The target was a JmjC domain-containing protein from Bdelloidea, possibly just one domain of it.

Target sequence: MSVAKCFTDFHIDMGGSSVWYHLLKGKKVFWLIPPTESHLRLYEEWILSGRQNECFFADLCSSNDCQMIILEPGWTFFLPSGWIHGVYTMEDSLVFGGNFLHSFKIPMQIQVWTIERKVRVPDRFRYPYFIESMWYVIQRYVHCLTGITHIADDW

Starting minibinder: MKLEAEIPFDGSVADAAEYLNERDSNGPVVILMKPDHPEVFFILPSGKRVVWNKEKRTLRIFSPN

Predicted structure:
Amino acid sequence: MSVAKCFTDFHIDMGGSSVWYHLLKGKKVFWLIPPTESHLRLYEEWILSGRQNECFFADLCSSNDCQMIILEPGWTFFLPSGWIHGVYTMEDSLVFGGNFLHSFKIPMQIQVWTIERKVRVPDRFRYPYFIESMWYVIQRYVHCLTGITHIADDW
Amino acid sequence: MKLEAEIPFDGSVADAAEYLNERDSNGPVVILMKPDHPEVFFILPSGKRVVWNKEKRTLRIFSPN
């Protein structure tokens, strides 16, 4: 449960976990910054600077690099590993969610994706079991969370 | 944002995420969805946004200006 007018400053979820949120009541705003090499470097520098109280992290990035979404009741939001995000709770909110990386024993190949982008490996090179594992996890959590409607329509 | 492409598409959310990941770049995709809503929304690491309308069976891909 989240209290209205509360801001959680920009962060990456611990251990590089992925997370899903289902909003039952209230309204939340998310600012999202993708985990590119440059954004992760800026994030590290911002954390080490200790100036978080003086500087909104998104202002260090190009305005085109920060996406804003509004999560309303009934919507499910899936945020994969590494995305930098800040959260503003507009109204008293009730959220159901969880981290799913450990439940599926996903290989720690998320770091490999980050490393490959840092060393500029071509974007077309893919590690199949990382991608496949992520999509299995997404599919299973979407199925569990939504229960019935969108996934069941394919049955 | 500017419409980049409109593509016929049908399948699962996982199928759509896989297609988008292969089309644009190999990076993790943000997903927003709601039961009984005709559209699923994606945000790609490149900054593109995607709207998958399941009733019309179309993916609309929008790129930054």

Every structure here was computed, and every effect on binding was judged from those models rather than measured.

The first trial made K34W/H37F in the starting binder, whose Lys34 lay against target Gly74 and Trp75, with His37 also touching that tryptophan. Predicted binding was far weaker. No reliable pose emerged, so contacts could not explain why, and the starting sequence remained the working design.

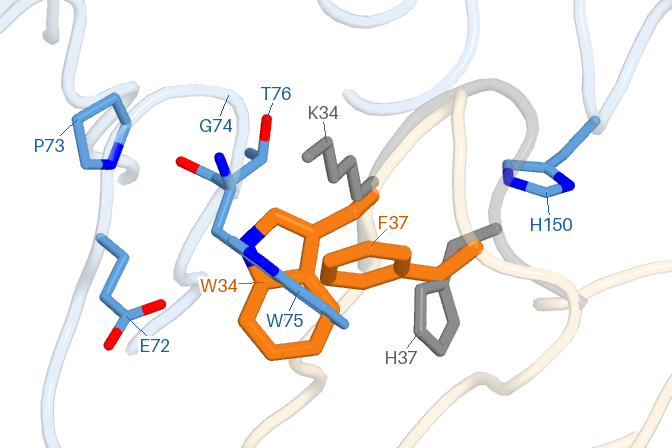
K34W/H37F overlaid on the earlier pose near target Gly74 and Trp75, with old side chains gray, new ones orange and target residues blue. In every panel, a dashed line is a polar contact in that particular model; the description keeps to bonds found in a majority of the models.

Next, E18D/K54R changed a helix residue and a loop residue, neither in steady contact with the target. Predicted binding was about the same. Both kept their charge and stayed off the interface, although binder Leu32 traded target Ile69 for Trp75.

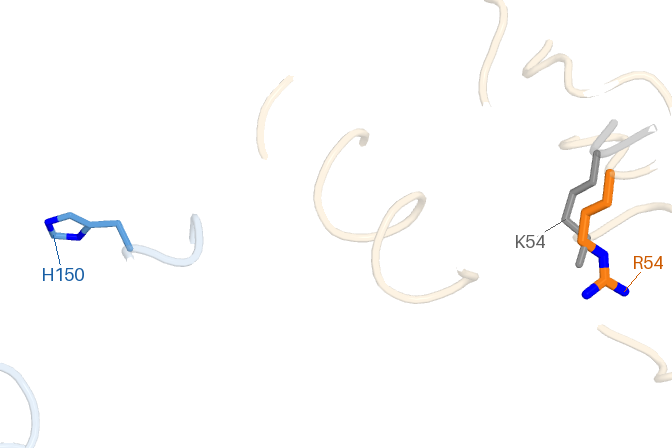
K54R near target His150.

E18W/G27Y/K54N revisited those positions and added loop residue Gly27, which also lacked a steady partner. This was predicted to impair binding. The pose moved and Tyr27 only grazed target Pro35 and Trp83. Losing glycine's flexibility may have mattered, but the contacts gave no clear cause.

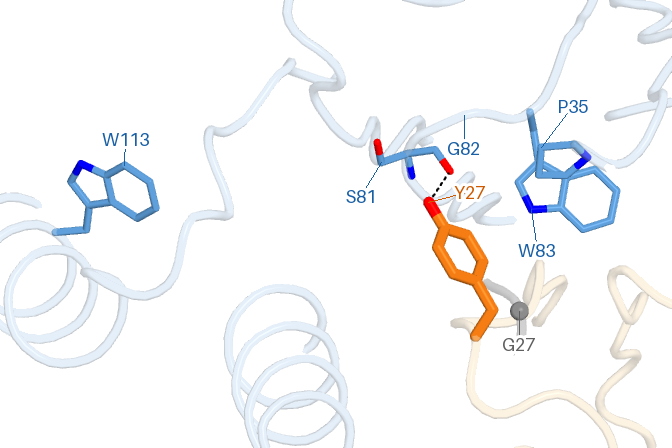
G27Y near target Pro35 and Trp83.

I31W/K34L replaced the binder's Lys34 along with strand residue Ile31, which packed against target Phe78 and paired with it through a backbone hydrogen bond. The result was a large predicted loss, with no dependable pose. Tryptophan may have crowded the paired strands, though removing the lysine could also have been responsible.

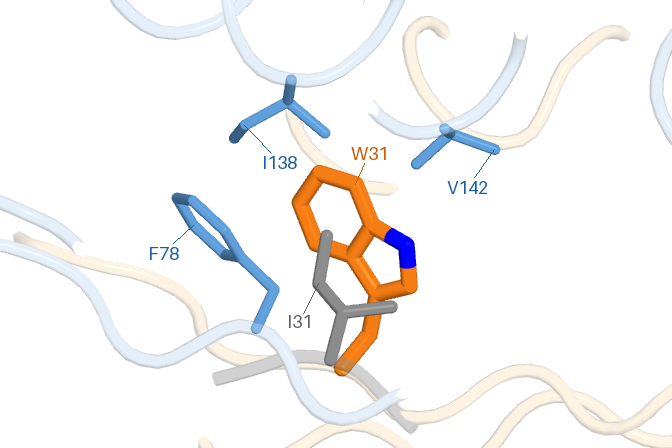
I31W overlaid on the earlier pose near target Phe78, Ile138 and Val142.

N21Y/K34W altered Asn21, a helix residue off the interface, and again the lysine beside target Trp75. By the model, this variant was much less likely to bind, and it could not be placed with confidence. Suspicion fell on Lys34, though it had never been changed alone.

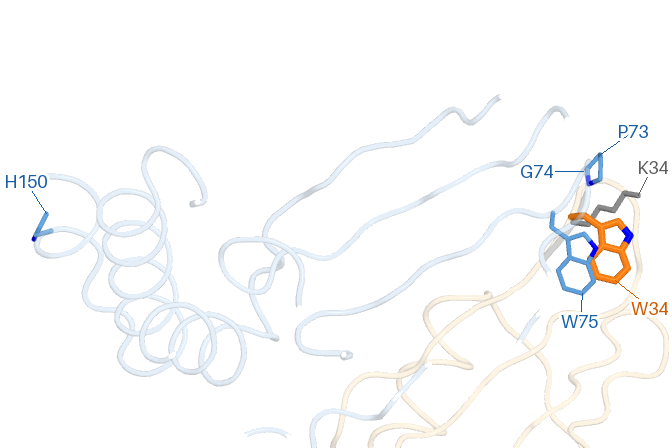
K34W near target Gly74 and Trp75.

In S25T/M33Q, the old serine had no steady partner, while the methionine touched target Val142 and hydrogen-bonded to the backbone of Thr76. The prediction hardly moved. Gln33 lost the packing but kept the backbone bond, suggesting that the main chain mattered most here.

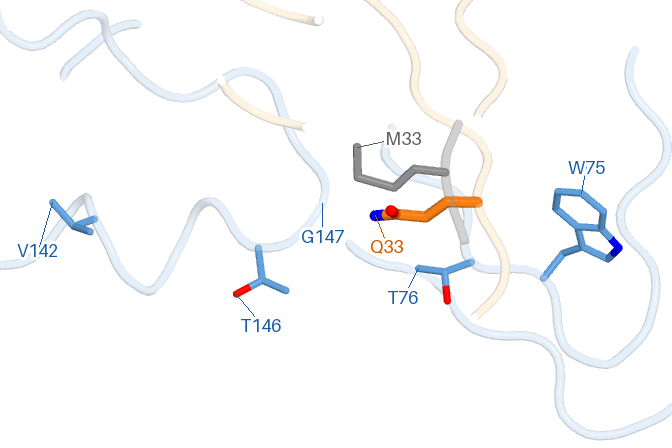
M33Q near target Thr76 and Val142.

N26D/W52F changed loop and strand residues with no regular hold on the target. Predicted binding held level. Asp26 merely brushed target Thr36 and Phe52 found no partner, so there was probably little to gain.

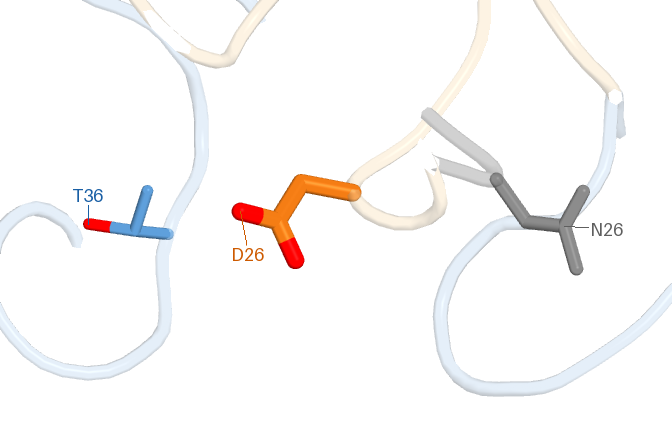
N26D near target Thr36, with the old binder overlaid on the new pose.

Then came A17I/P35A, in which helix residue Ala17 had been off the interface and loop residue Pro35 had skimmed target Gly74. Predicted binding was stronger, and this became the working design. Neither new side chain added a contact, but the pose shifted and binder Pro28 settled against target Trp83, so the benefit may have been indirect.

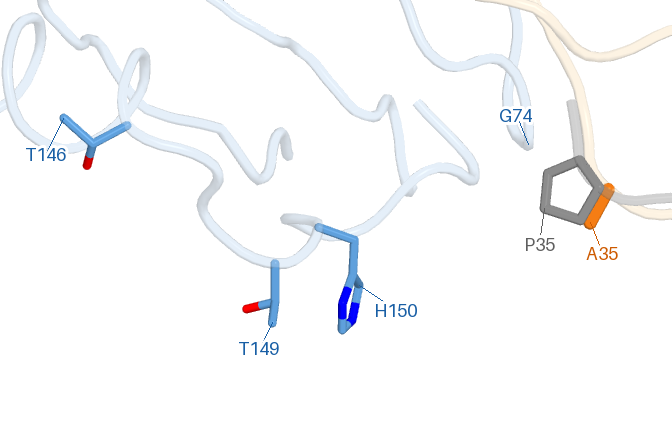
P35A near target Gly74 and His150.

P28R/L32A/R49K reached across the interface. Binder Pro28 had rested on target Pro35, Pro80 and Trp83, and Leu32 on target Ile69 and Phe77, while Arg49 hydrogen-bonded to target Gln67 and the backbone of Met68. The combination brought a predicted loss. Arg28 kept only a backbone bond to Trp83, and Ala32 and Lys49 made just glancing contacts. Lost packing and lost hydrogen bonds could both have contributed.

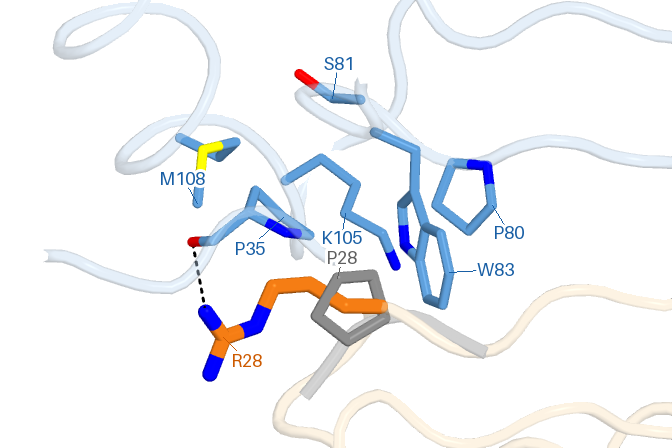
P28R near target Pro35, Pro80 and Trp83.

L32I/R49K made conservative substitutions at that same leucine and arginine, beside target Phe77 and Gln67. Predicted binding was weaker. Ile32 kept target Ile69 but exchanged Phe77 for Trp75, and Lys49 bonded to Gln67 without holding Met68. Shape probably counted, since isoleucine branches closer to the backbone than leucine, and lysine lacks arginine's broad, forked group of hydrogen-bond donors.

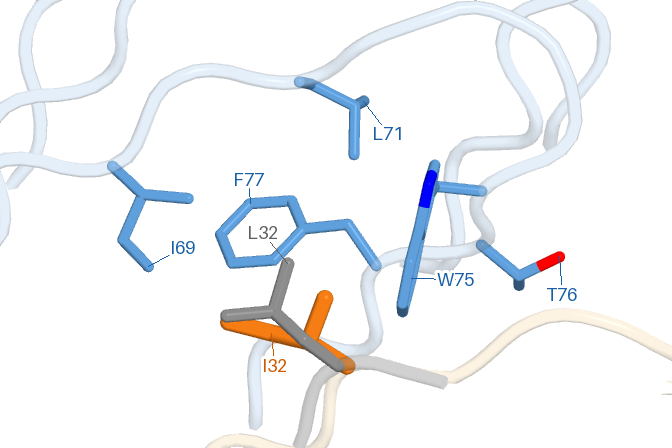
L32I near target Ile69, Trp75 and Phe77.

M33S/R49I replaced the methionine paired with target Thr76 and the arginine bridging target Gln67 and Met68. The model made this variant less likely to bind. Ser33 preserved the backbone pairing, whereas Ile49 lost the arginine's hydrogen bonds, and binder Ile43 left target Trp83. Position 49 seemed the likelier cause.

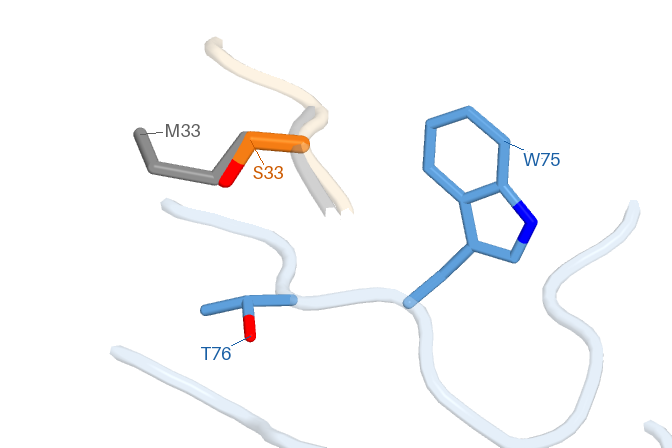
M33S near target Trp75 and Thr76.

P28D/K34Y changed the binder's proline against target Pro80 and Trp83 and its lysine against Gly74 and Trp75. The pair was predicted to impair binding. Asp28 formed a salt bridge with target Lys105 but gave up the proline's packing and backbone bond. Tyr34 kept the lysine's partners, yet binder His37 and Ile43 came away from target Trp75 and Trp83, respectively. The charge pair apparently could not repay those losses.

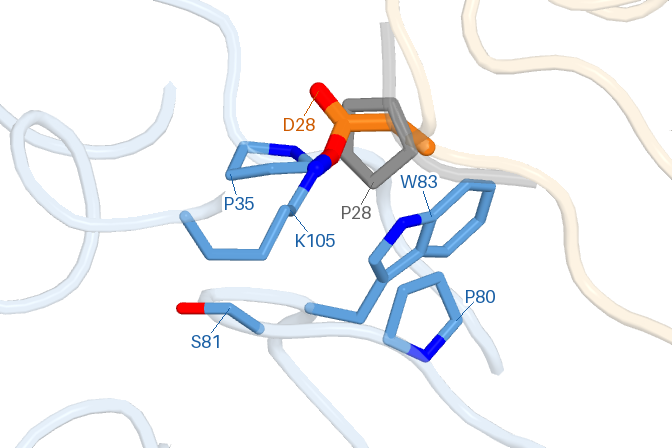
P28D near target Pro80, Trp83 and Lys105.

M33F/A35P/R57K involved Met33, paired with target Thr76, Ala35, lightly touching target Gly74, and Arg57, off the interface. Predicted binding was essentially unchanged. Phe33 added packing against target Thr76, Trp135 and Gln139, so extra contact did not guarantee a gain. Restoring the proline might have offset a benefit.

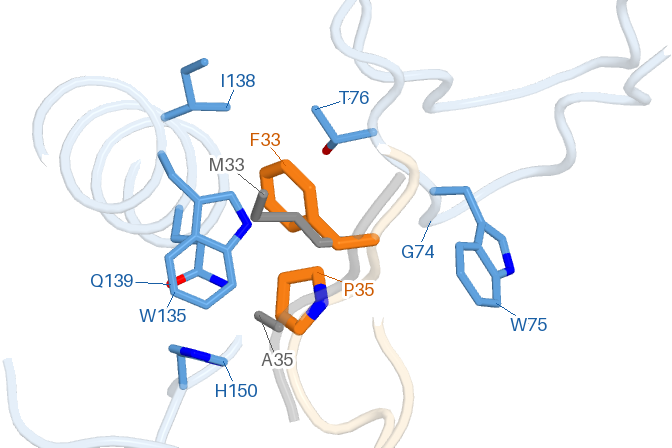
M33F/A35P near target Gly74, Thr76, Trp135 and Gln139, with the old binder overlaid on the new pose.

L32M/R49A returned to the leucine on target Ile69 and Phe77 and the arginine on Gln67 and Met68. The predicted loss was large. Met32 swapped Phe77 for Trp75, Ala49 had no steady contact, and binder Pro45 slipped off target Trp83. Alanine offered even less than lysine or isoleucine at position 49, which may explain the steeper drop.

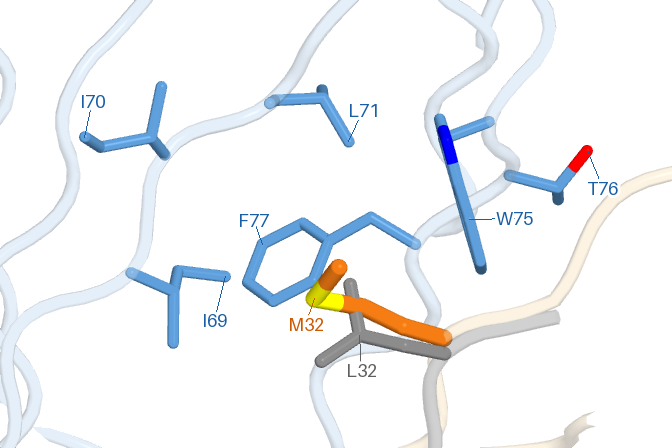
L32M near target Ile69, Trp75 and Phe77.

K34L/L44F exchanged the lysine on target Gly74 and Trp75 and a strand leucine that just reached target Trp83. Binding was predicted to be much weaker. Leu34 retained the lysine's contacts and Phe44 grazed target Gln67 and Trp83, but binder His37 and Ile43 lost their tryptophan partners. The same had happened in the Tyr34 variant, hinting that lysine helped seat the wider interface.

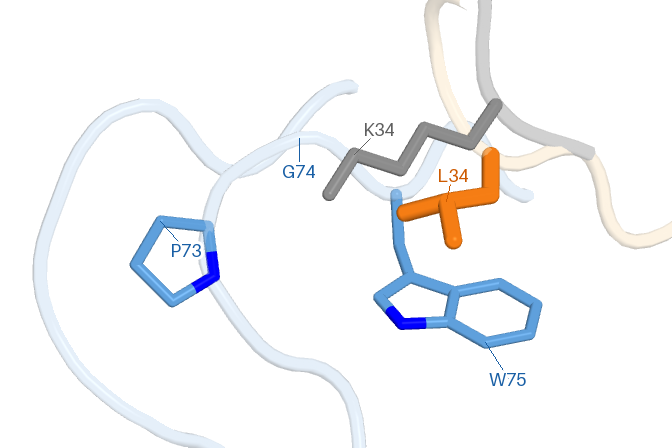
K34L near target Gly74 and Trp75.

P28L/L32W/M33F replaced the proline on target Pro35, Pro80 and Trp83, the leucine on Ile69 and Phe77, and the methionine paired with Thr76. This was predicted to improve binding, and all three substitutions entered the working design. Leu28 kept the Pro80 packing and the backbone bond to Trp83, while Phe33 lay against Thr76. Trp32 covered target Ile69, Trp75 and Phe77 together, which the smaller side chains had not managed. Its broad ring was a plausible source of the gain, though no variant isolated it.

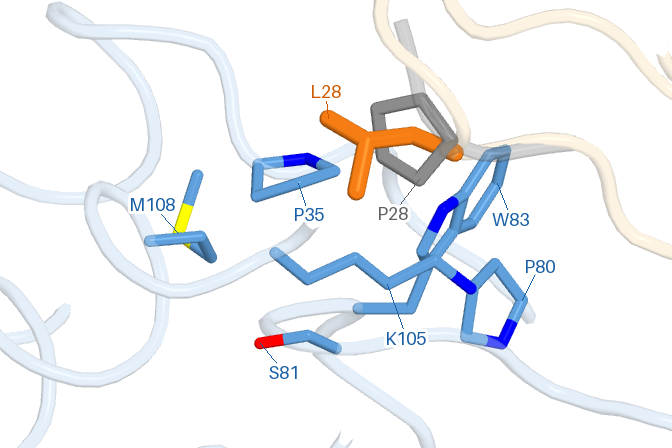
P28L near target Pro80 and Trp83.

In L44M/N65E, the old residues made only faint contact, with target Trp83 and Asn64 respectively. There was no appreciable predicted change. Met44 still brushed Trp83 and Glu65 had no steady partner, consistent with both positions being peripheral.

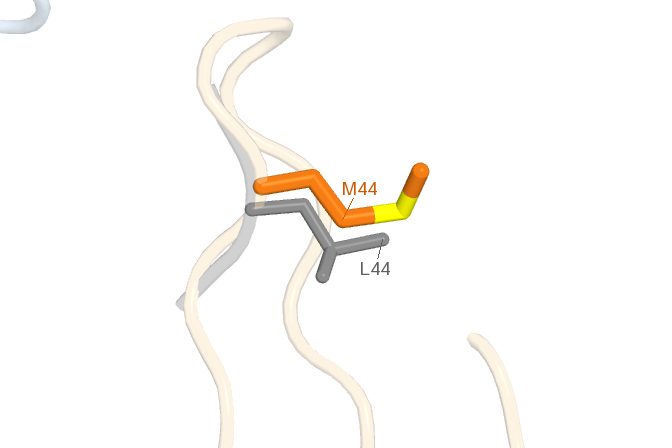
L44M, with no target residue close enough to be drawn.

S12D/I31L combined a change at Ser12, a loop residue off the interface, with one at Ile31, paired with target Phe78. It gave a predicted gain, and both substitutions were kept. Leu31 preserved the backbone bond and the packing, Asp12 made no steady contact, and binder Val30 lost touch with target Leu32. Leucine may have fitted more comfortably, but the contacts did not explain the result.

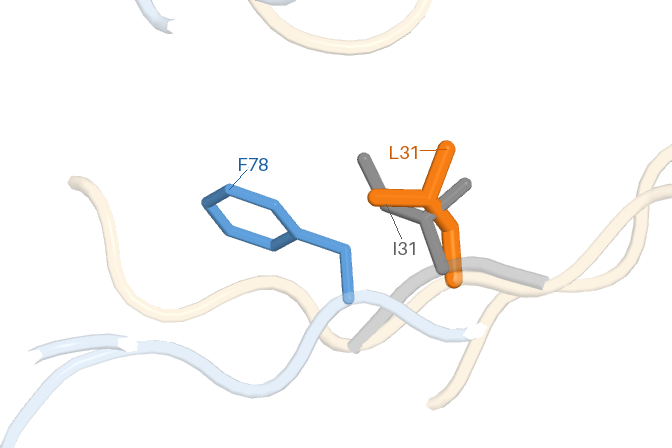
I31L near target Phe78.

That design was the best overall, carrying S12D/A17I/P28L/I31L/L32W/M33F/P35A. Its interface was modelled with confidence, and its predicted binding was far stronger than at the start.

Final sequence: MKLEAEIPFDGDVADAIEYLNERDSNGLVVLWFKADHPEVFFILPSGKRVVWNKEKRTLRIFSPN

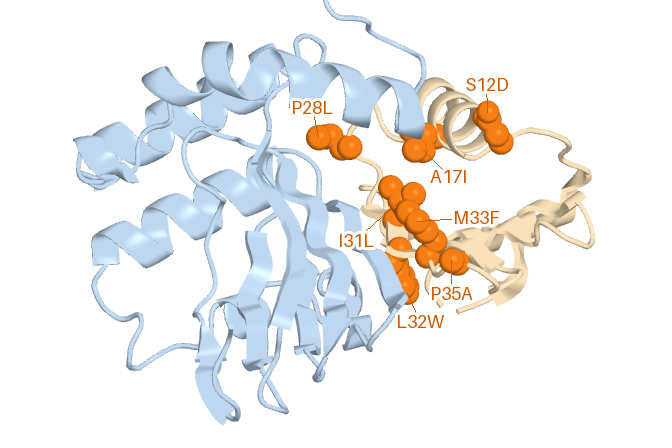
The whole final complex, with the target pale blue, the binder pale orange and side chains that differ from the start as orange spheres.

So what did this target want? The predictions favored a hydrophobic binder strand whose backbone paired with target Phe78 at position 31 and Thr76 at position 33. Leucine suited 31, a broad aromatic at 32 spanned target Ile69, Trp75 and Phe77, and 33 accepted several side chains. Nearby, nonpolar Leu28 and Val30 covered the target's Pro80 and Trp83 patch. Binder Lys34, His37 and Phe41 gathered around target Trp75, binder Ile43 and Pro45 rested on target Trp83, and the binder's Gly47 backbone and Arg49 hydrogen-bonded to target Gln67, with the arginine also reaching Met68.

Although the substitutions always came in groups, the predictions disfavored every variant that replaced Lys34 or Arg49, put a charge at 28, put tryptophan at 31, or drew position 32 away from target Phe77. They favored keeping the lysine, the arginine and the strand pairing while refining the hydrophobic fit around them.